Side-chain changes at the interface between an antibody Fv and a Cro/C1-type helix-turn-helix protein

The target was a Cro/C1-type helix-turn-helix DNA-binding domain-containing protein from Lachnospiraceae bacterium XBB1006, and the sequence used may represent one domain of it.

Target sequence: MAEDFISKRIQQILSERNWSTYRLVKECGCSRNSVYNAVSGEHDIQVSTLFSICEALNITVTEFFHADPETEIVKTEQEKLLLQSFRSMGEDSRLRMMGYVQALADEENRKRDK

Starting antibody Fv: VH: QVQLQQSRAELARPGASVKMSCKASGYTFTSYAIQWVKQRPGQALEWIGYIKPYSGTTKNNQKFKDKATLTADKSSSTAYMQLSSLTSDDSAVYYCARIRSDDAYWGQGTTLTVSS VL: DIVLTQSPAILSVTPGDSVSLSCRASQSIEEALHWYQQRSHESPRLLITYANFLASGIPSRFSGNGSGTDFTLNINSVETEDFGMYFCQQVYNYPKTFGGGTKLEIK

Predicted complex (target, then binder):
């Protein structure tokens, strides 16, 4: 339900990080009461509380509301350019590029294994 | 000042239904869940469930799923609990409460007596 | 359901004594435990939330500690108004559940 999204999203992130709510309280610049009330989902929370929680979790508000695991957030101009270039390519060029990317990734993995 | 005023004591027969009320004042009714709790004489408290008045969303203890129905009227700032198919086991004091991490406010309780 | 076991069932003390009341959970509830006081014929009164946070308006002679499964409510220098029932409640999982209570009575 949309009403429960904020509390469920906070709980999801804590679970993914194996954090207790107590850990979030320690990291948050907002009051202990505000954190516990936000996680419970039983009461309305202040937007300022949401911002403080995002800061404690080291994520942006955009990342907080982006719960879809099927998509990625493009963070750098290099990543953006790479995606835009790939999308502008025809199918043959895309296959060649993926092959090159895989070869570079394989080379990097060999270095790391040594 | 935050206050929860509950309806008066009820006397009912087995098989009947009753609807008790919890009128809130002194705060924004729609921003906080209202909890409902049962206490039979000399016994511990039992959590029935809560309602979020803005949306009407409820969370119910499975033991009370078919016994208690929680509703709220935003315009009157009043939460309601209806108890159906009453038996003598339903004789108890029923409390409403607004419970947060820093404070709580309880109604005075509504006594229900179910007798043949 | 998470079961909370309170001990002792009855605790008889003289005003001025310091006491500790125990609440044990059937599984870890982290710190998600509240403490309530209930005097005869009165509504419950919130004392402690989340194991150790003193609720608004509660005297500092009350304190709580614990996490996981073992929790304690402490009353430093019991006063005559402190006699009554004390309940713990877990708010970790639904359904929320209460302990059976400890009666604090005058010796």
């Amino acid at each position: 339900m949309a009403e429960d999204f904020i509390s469920k999203r906070i709980q999801q992130i804590l679970s993914e990080r194996n954090w207790s709510t107590y850990r979030l309280v320690k990291e948050c610049g907002c009051s202990r009461n505000s954190v516990y009330n936000a996680v419970s989902g039983e009461h309305d929370i202040q937007v300022s509380t949401l911002f403080s929680i995002c800061e404690a979790l080291n994520i942006t508000v955009t990342e907080f509301f982006h719960a879809d695991p099927e998509t990625e957030i493009v963070k750098t101009e290099q990543e953006k350019l790479l995606l835009q270039s790939f999308r502008s390519m025809g199918e043959d060029s895309r296959l060649r590029m993926m092959g090159y990317v895989q070869a570079l990734a394989d080379e990097e993995n060999r270095k790391r294994d040594k | 000042q935050v206050q929860l005023q509950q309806s008066r004591a009820e006397l009912a027969r087995p098989g009947a239904s009753v609807k008790m009320s919890c009128k809130a004042s002194g705060y924004t009714f729609t921003s906080y869940a209202i909890q409902w709790v049962k206490q039979r004489p000399g016994q511990a408290l039992e959590w029935i469930g809560y309602i979020k008045p803005y949306s009407g969303t409820t969370k119910n203890n499975q033991k009370f799923k078919d016994k208690a129905t929680l509703t709220a009227d935003k315009s009157s700032s009043t939460a309601y609990m209806q108890l159906s198919s009453l038996t003598s086991d339903d004789s108890a004091v029923y409390y409403c409460a607004r419970i947060r991490s820093d404070d709580a406010y309880w109604g005075q309780g509504t006594t229900l007596t179910v007798s043949s | 359901d998470i079961v909370l076991t309170q001990s002792p069932a009855i605790l008889s003390v003289t005003p001025g004594d310091s006491v500790s009341l125990s609440c044990r959970a059937s599984q870890s509830i982290e710190e998600a435990l509240h403490w309530y006081q209930q005097r005869s014929h009165e509504s419950p009164r919130l004392l402690i939330t989340y194991a150790n946070f003193l609720a608004s308006g509660i005297p500092s002679r009350f304190s709580g500690n614990g996490s996981g499964t073992d929790f304690t409510l402490n009353i430093n220098s019991v006063e005559t108004e402190d006699f009554g029932m004390y309940f713990c409640q877990q708010v970790y999982n639904y359904p929320k559940t209460f302990g059976g209570g400890t009666k604090l009575e005058i010796k």

The site comprised a helical surface bearing Tyr22, Arg32, Asn33, Tyr36 and Asn37, and a loop stretch from Gly41 to Asp44. At the start, the heavy chain's complementarity-determining regions (CDRs) engaged the loop and reached Asn33 and Asn37, while the light chain covered the helical surface and also contacted Glu42. Binder residues carry the prefix H: or L: for the heavy or light chain, and target residues carry none; numbering is sequential along each chain. All structures and changes in binding described here were predicted by computation, and none was measured. Each candidate was made from, and compared with, the best design so far, termed the working design.

1. The changes H:Y50W in CDR-H2 and L:E30N in CDR-L1 were together predicted to diminish binding greatly and were not kept. H:Tyr50 had rested against Glu42, whereas L:Glu30 had only grazed Ser20 and Thr21. The candidate could not be placed reliably on the target. A bulkier indole may have crowded Glu42, but the effects of the two changes could not be separated.

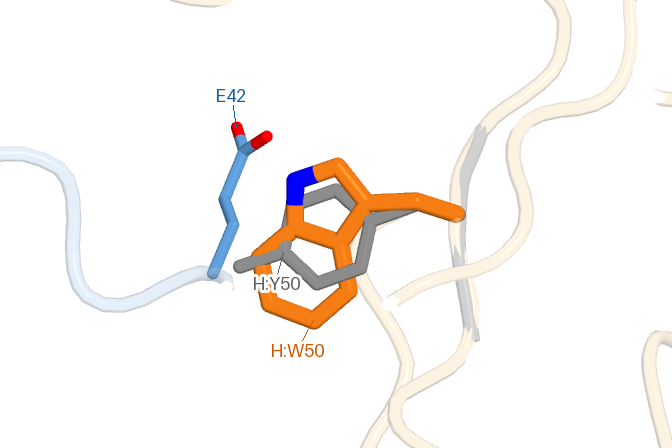
H:Y50W laid onto the earlier design's pose beside Glu42, with the old side chain in gray, the new one in orange and the target residue in blue. Dashes in these pictures mark polar contacts in a single prediction; the discussion ignores those that don't recur across predictions.

2. With L:N52S in CDR-L2, predicted affinity was essentially unchanged, and the working design stood. L:Asn52 had formed a hydrogen bond with Arg32, while the shorter serine made no lasting contact. Nearby, L:Phe53 gained packing against Tyr36. Either the hydrogen bond contributed little or the new packing offset its loss.

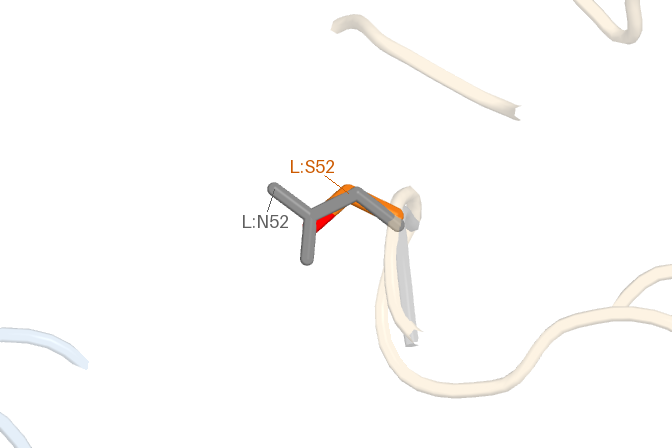
L:N52S, with the old binder laid onto the new pose and no target residue near enough to be drawn.

3. The change H:A33V in CDR-H1 made the Fv far less likely to bind, by the model, and was discarded. H:Ala33 had lain against Glu42, its backbone hydrogen-bonded to the Glu42 backbone and to His43. No dependable binding geometry emerged with valine. So close an approach of the main chains probably left no room for a side chain branched at the beta carbon.

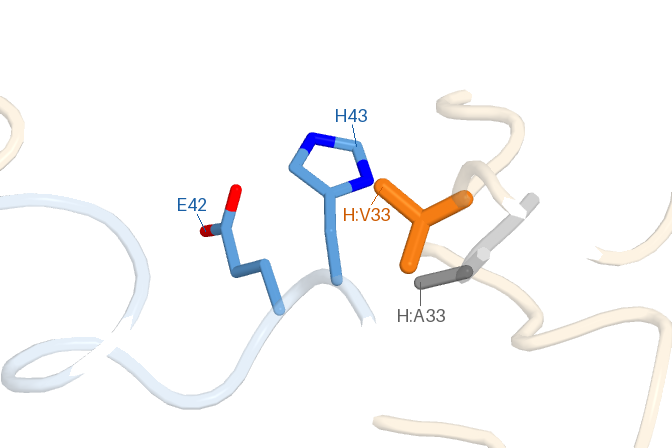
H:A33V, shown with Glu42 and His43.

4. When H:Y32K in CDR-H1 was combined with L:F53E in CDR-L2, the modelled interface deteriorated severely, and the pair was dropped. H:Tyr32 had packed against His43 and L:Phe53 against Asn33. Both changes exchanged an aromatic ring for a charge, which is costly to bury without a partner. With no credible complex to inspect, however, the loss could not be assigned to either.

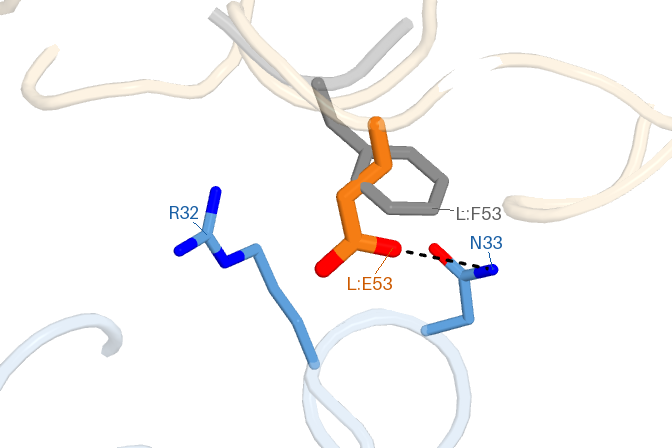
L:F53E, shown with Arg32 and Asn33.

5. The change H:Y54R in CDR-H2 was predicted to boost binding and entered the working design. The tyrosine had made no persistent contact, whereas H:Arg54 formed salt bridges with Glu3 and Asp44. As this was the only change, the gain belonged to it, most plausibly because a long, positively charged side chain could reach and complement this acidic patch.

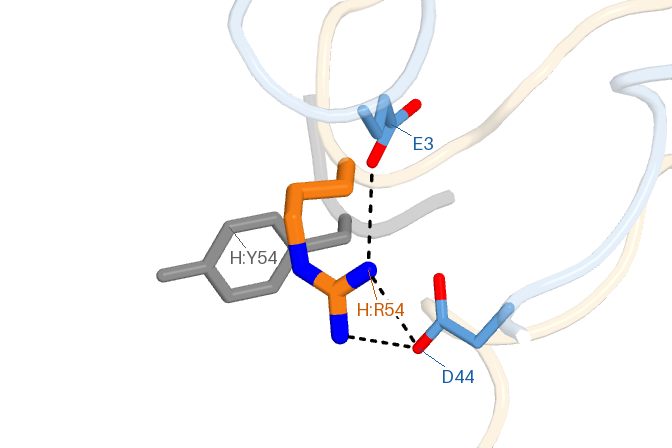
H:Y54R, shown with Glu3 and Asp44.

6. The candidate carrying H:S31G in CDR-H1 performed about as well as the working design in silico and was not adopted. Glycine gave up the serine's side-chain hydrogen bond and packing with Asp44 but preserved the hydrogen bond between the backbones. This suggested that the hydroxyl was dispensable while the main chains remained paired.

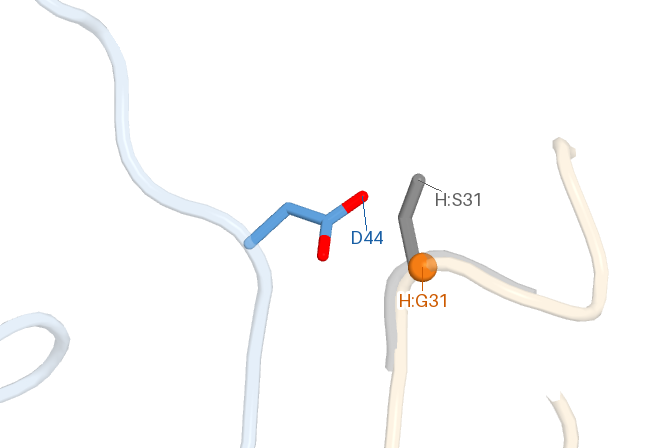
H:S31G, shown with Asp44.

7. With the reversion H:R54Y and the CDR-H3 change H:S101D, predicted affinity fell steeply, so neither was kept. H:Arg54 had bridged to Glu3 and Asp44, and H:Ser101 had packed against Asn33 and hydrogen-bonded to its side chain and backbone. The candidate's placement was too uncertain to define new contacts. Because tyrosine at H:54 had been compatible with a defined complex at the start, suspicion fell on the larger, charged aspartate, although it was not tested alone.

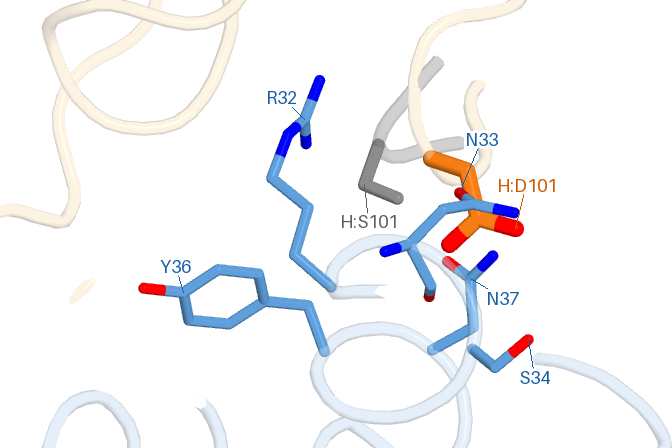
H:S101D laid onto the earlier design's pose, with Arg32, Asn33, Ser34, Tyr36 and Asn37.

8. A candidate pairing H:S31T with the framework change L:T49W underperformed by a wide margin in silico and was set aside. H:Ser31 had engaged Asp44 through both backbone and side chain, while L:Thr49 had only brushed Arg32. No trustworthy complex was obtained. An added methyl group beside the paired backbones, or a large indole next to CDR-L2, could each have caused crowding.

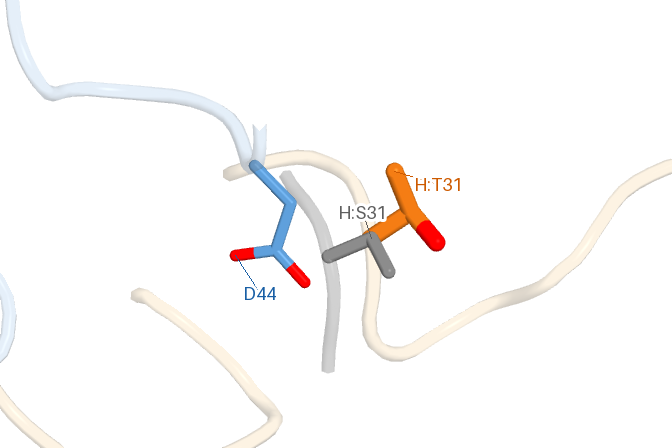
H:S31T, shown with Asp44.

9. With H:K52R in CDR-H2 and L:F53E in CDR-L2, the modelled interface improved, and both were carried forward. H:Lys52 had formed salt bridges with Glu3 and Asp4 and a hydrogen bond to the Gly41 backbone. Arginine bridged Glu3 and Asp44, bonded to the backbones of Gly41 and Glu42, and lay along the loop as far as His43, as suits a broad guanidinium group. L:Glu53 replaced the phenylalanine's packing against Arg32 with a salt bridge, while the H:Ala33 backbone lost its bond to His43. Neither change could be credited alone, but the result hinted that H:Y32K had been the liability in candidate 4.

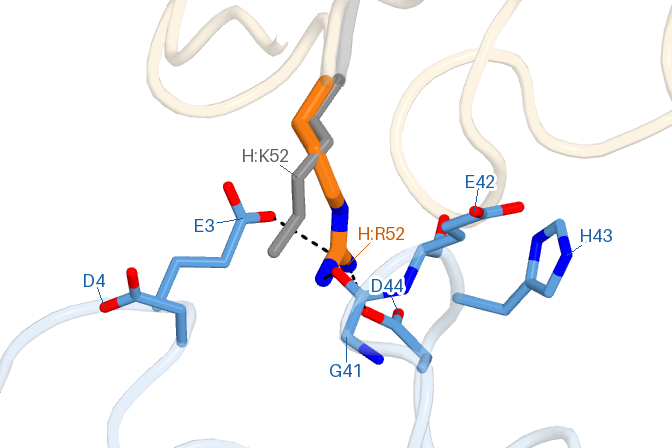
H:K52R, shown with Glu3, Asp4 and Gly41 to Asp44.

10. On its own, H:Y50R was predicted to diminish binding sharply and was rejected. The tyrosine had packed against Glu42, and with arginine the model found no convincing arrangement. Although a positive charge might seem suited to a glutamate, Glu42 already had polar partners, including L:Lys96. The shape of the aromatic ring apparently mattered more here than added charge.

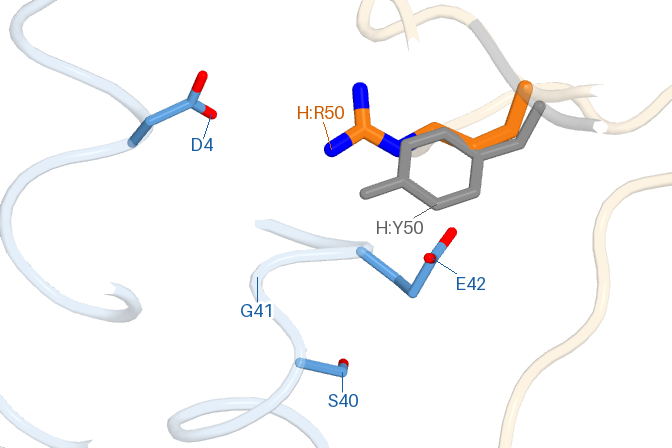
H:Y50R, shown with Asp4, Ser40, Gly41 and Glu42.

11. The CDR-H2 changes H:Y50G and H:R52N left the Fv much less likely to bind, by the model, and were not retained. Glycine removed the ring that had flanked Glu42, and asparagine lacked the charge and reach with which H:Arg52 had spanned Glu3 and the loop. No reliable structure of the complex resulted, and either loss might have been responsible.

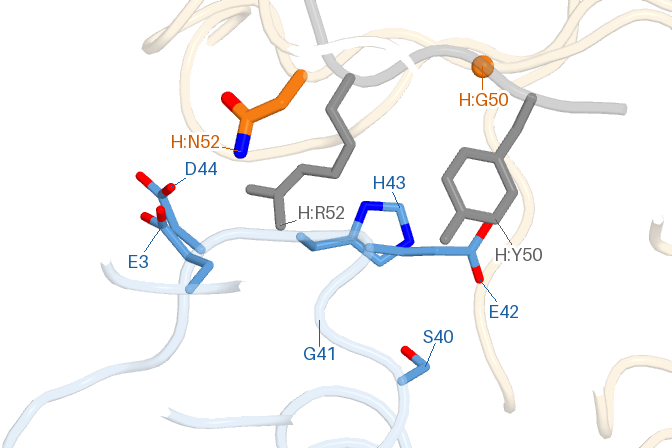
H:R52N and H:Y50G, shown with Glu3 and Ser40 to Asp44.

12. After H:Y32I in CDR-H1, predicted affinity stayed about level, and the working design kept its tyrosine. Isoleucine still packed against His43, although hydrogen bonds were lost between H:Ser31 and Asp44, H:Arg52 and the Glu42 backbone, and the H:Ile99 backbone and His43. The contacts did not explain why these losses cost so little. Nonpolar bulk seemed sufficient at this position, with or without a ring.

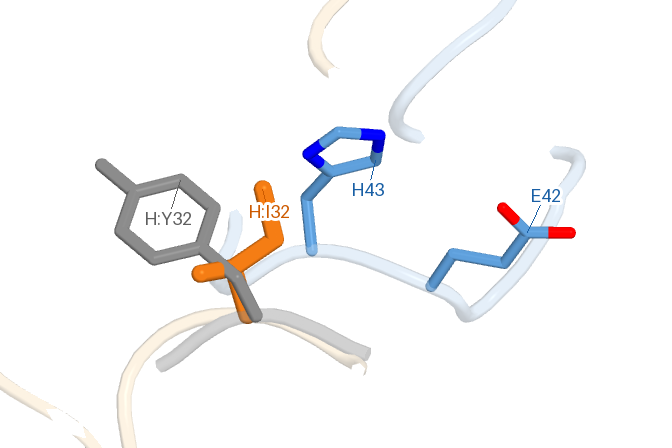
H:Y32I, shown with Glu42 and His43.

13. When H:S31T and H:Y50R were introduced together, the modelled interface deteriorated drastically, and the candidate was discarded. The original residues had contacted Asp44 and Glu42, respectively, and their replacements could not be positioned with confidence. Since H:Y50R alone had caused a large decline, this candidate said little about threonine at H:31.

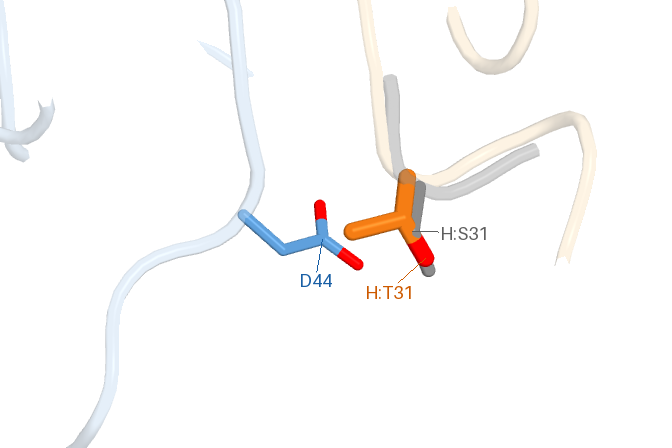
H:S31T laid onto the earlier design's pose, with Asp44.

14. The combination of L:Y50L in CDR-L2 and L:Y94I in CDR-L3 underperformed in silico and was not kept. L:Tyr50 had packed against Tyr36; leucine did so too, also touching Arg32 and Asn33 and bonding to Arg32 through its backbone. Isoleucine, lacking a hydroxyl, lost the hydrogen bond from L:Tyr94 to Glu42. Elsewhere, hydrogen bonds to His43, Asn37 and Asn33 appeared, and H:Ser101 ceased to pack against Asn33. The lost Glu42 bond may have outweighed the additions, although neither change was isolated.

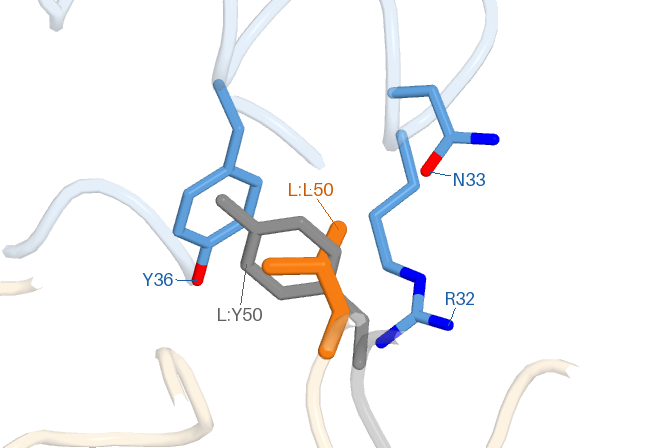
L:Y50L, shown with Arg32, Asn33 and Tyr36.

15. With H:A33S in CDR-H1 and H:S101G in CDR-H3, predicted affinity rose, and both joined the working design. H:Ser33 kept the alanine's contacts, added a hydrogen bond to the Glu42 backbone and regained the main-chain bond to His43. Unlike valine, the unbranched serine apparently fitted this tight space. H:Gly101 gave up the serine's hydrogen bonds to Asn33 and Asn37 and scarcely met the target, but H:Arg100 now packed against Asn37, and L:Tyr50 against Arg32 and Asn33. H:Arg52 lost its bond to the Glu42 backbone. The gain could have come from the new hydroxyl, from closer seating permitted by glycine, or from both.

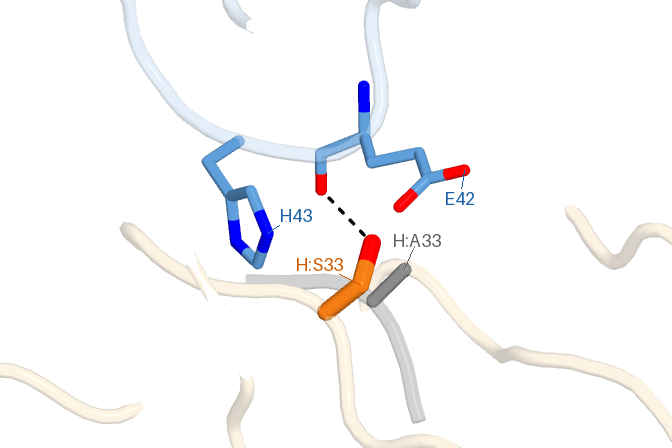
H:A33S, shown with Glu42 and His43.

16. The CDR-L1 changes L:E31D and L:A32T left the Fv about equally likely to bind, by the model, and were not carried forward. Aspartate retained the glutamate's salt bridge to Arg32, hydrogen bond to Tyr36 and packing against Tyr22 and Tyr36, but no longer packed against Arg32. Threonine reached Tyr36, where alanine had made no stable contact. Contacts also shifted around Arg32 and Asn33, and the gains and losses were presumably minor or offsetting.

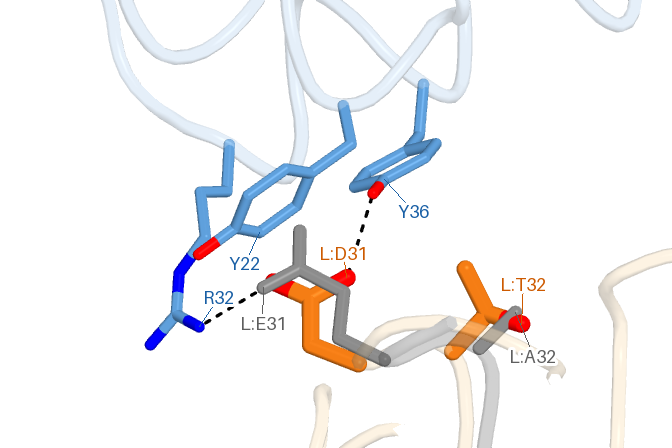
L:E31D and L:A32T, shown with Tyr22, Arg32 and Tyr36.

17. A candidate combining L:A32T with L:N52D in CDR-L2 outperformed the working design in silico and replaced it. L:Thr32 again packed against Tyr36, and L:Asp52 turned the asparagine's hydrogen bond with Arg32 into a salt bridge. Since L:A32T had brought no net gain in candidate 16, the added negative charge was a plausible source of the improvement, but neither change was examined alone.

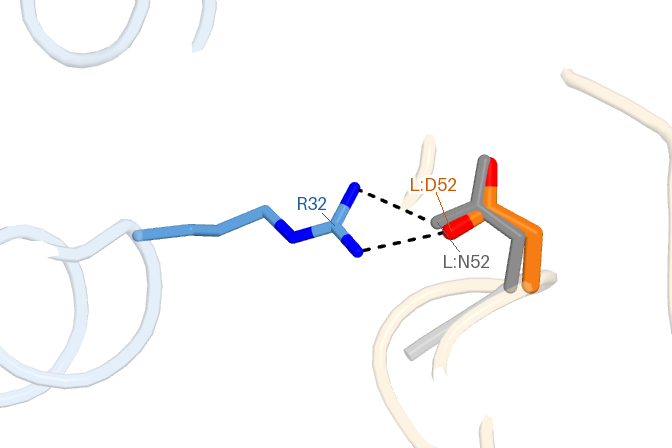
L:N52D, shown with Arg32.

18. The changes H:D102E in CDR-H3 and L:E31D in CDR-L1 were predicted to leave binding much as it was and were not adopted. Either acid at H:102 made only glancing contact with Asn33. L:Asp31 again lost packing against Arg32 while preserving the salt bridge and the contacts with Tyr22 and Tyr36. With charge conserved, side-chain length appeared to matter little at these positions.

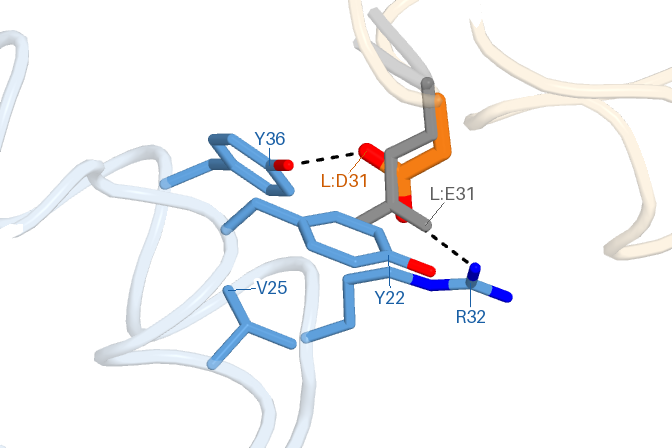
L:E31D, shown with Tyr22, Val25, Arg32 and Tyr36.

The best design overall was candidate 17, which carried H:A33S, H:K52R, H:Y54R, H:S101G, L:A32T, L:N52D and L:F53E. It far outperformed the starting Fv in silico, and its interface was predicted with confidence.

Final design: VH: QVQLQQSRAELARPGASVKMSCKASGYTFTSYSIQWVKQRPGQALEWIGYIRPRSGTTKNNQKFKDKATLTADKSSSTAYMQLSSLTSDDSAVYYCARIRGDDAYWGQGTTLTVSS VL: DIVLTQSPAILSVTPGDSVSLSCRASQSIEETLHWYQQRSHESPRLLITYADELASGIPSRFSGNGSGTDFTLNINSVETEDFGMYFCQQVYNYPKTFGGGTKLEIK

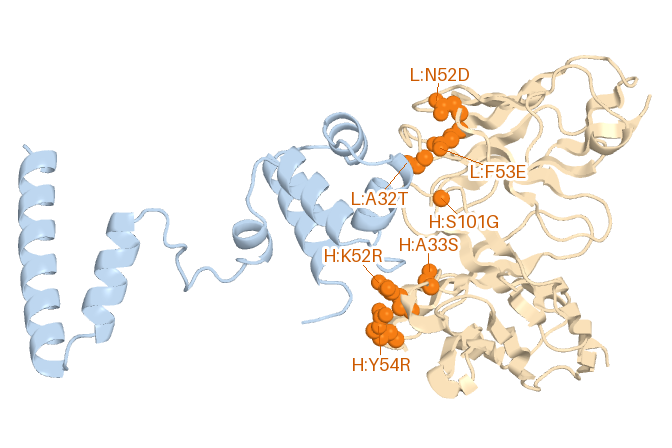
The whole final complex, with the target in pale blue, the binder in pale orange and the side chains that differ from the start as orange spheres.

Taken together, the predictions favored a binder that complemented the oppositely charged regions of the site. Arginines at H:52 and H:54 suited Glu3 and Asp44, although only the gain at H:54 was isolated. Acidic residues at L:31, L:52 and L:53 suited Arg32, with L:Thr32 and L:Tyr50 packing against neighbouring Tyr36. The target loop was held by backbone pairing at H:31 and H:33, where small, unbranched residues were favored, and by an aromatic or aliphatic side chain at H:32 against His43. Glu42 was surrounded by H:Ser33, H:Gln35, H:Tyr50, L:Tyr94 and L:Lys96, an arrangement the predictions favored preserving. They argued most directly against valine at H:33 and arginine at H:50. On the weaker evidence of paired changes, they also discouraged other replacements of H:Tyr50, lysine at H:32, asparagine at H:52, aspartate in place of a small neutral residue at H:101, added bulk at H:31 or L:49, and loss of the L:Tyr94 hydroxyl.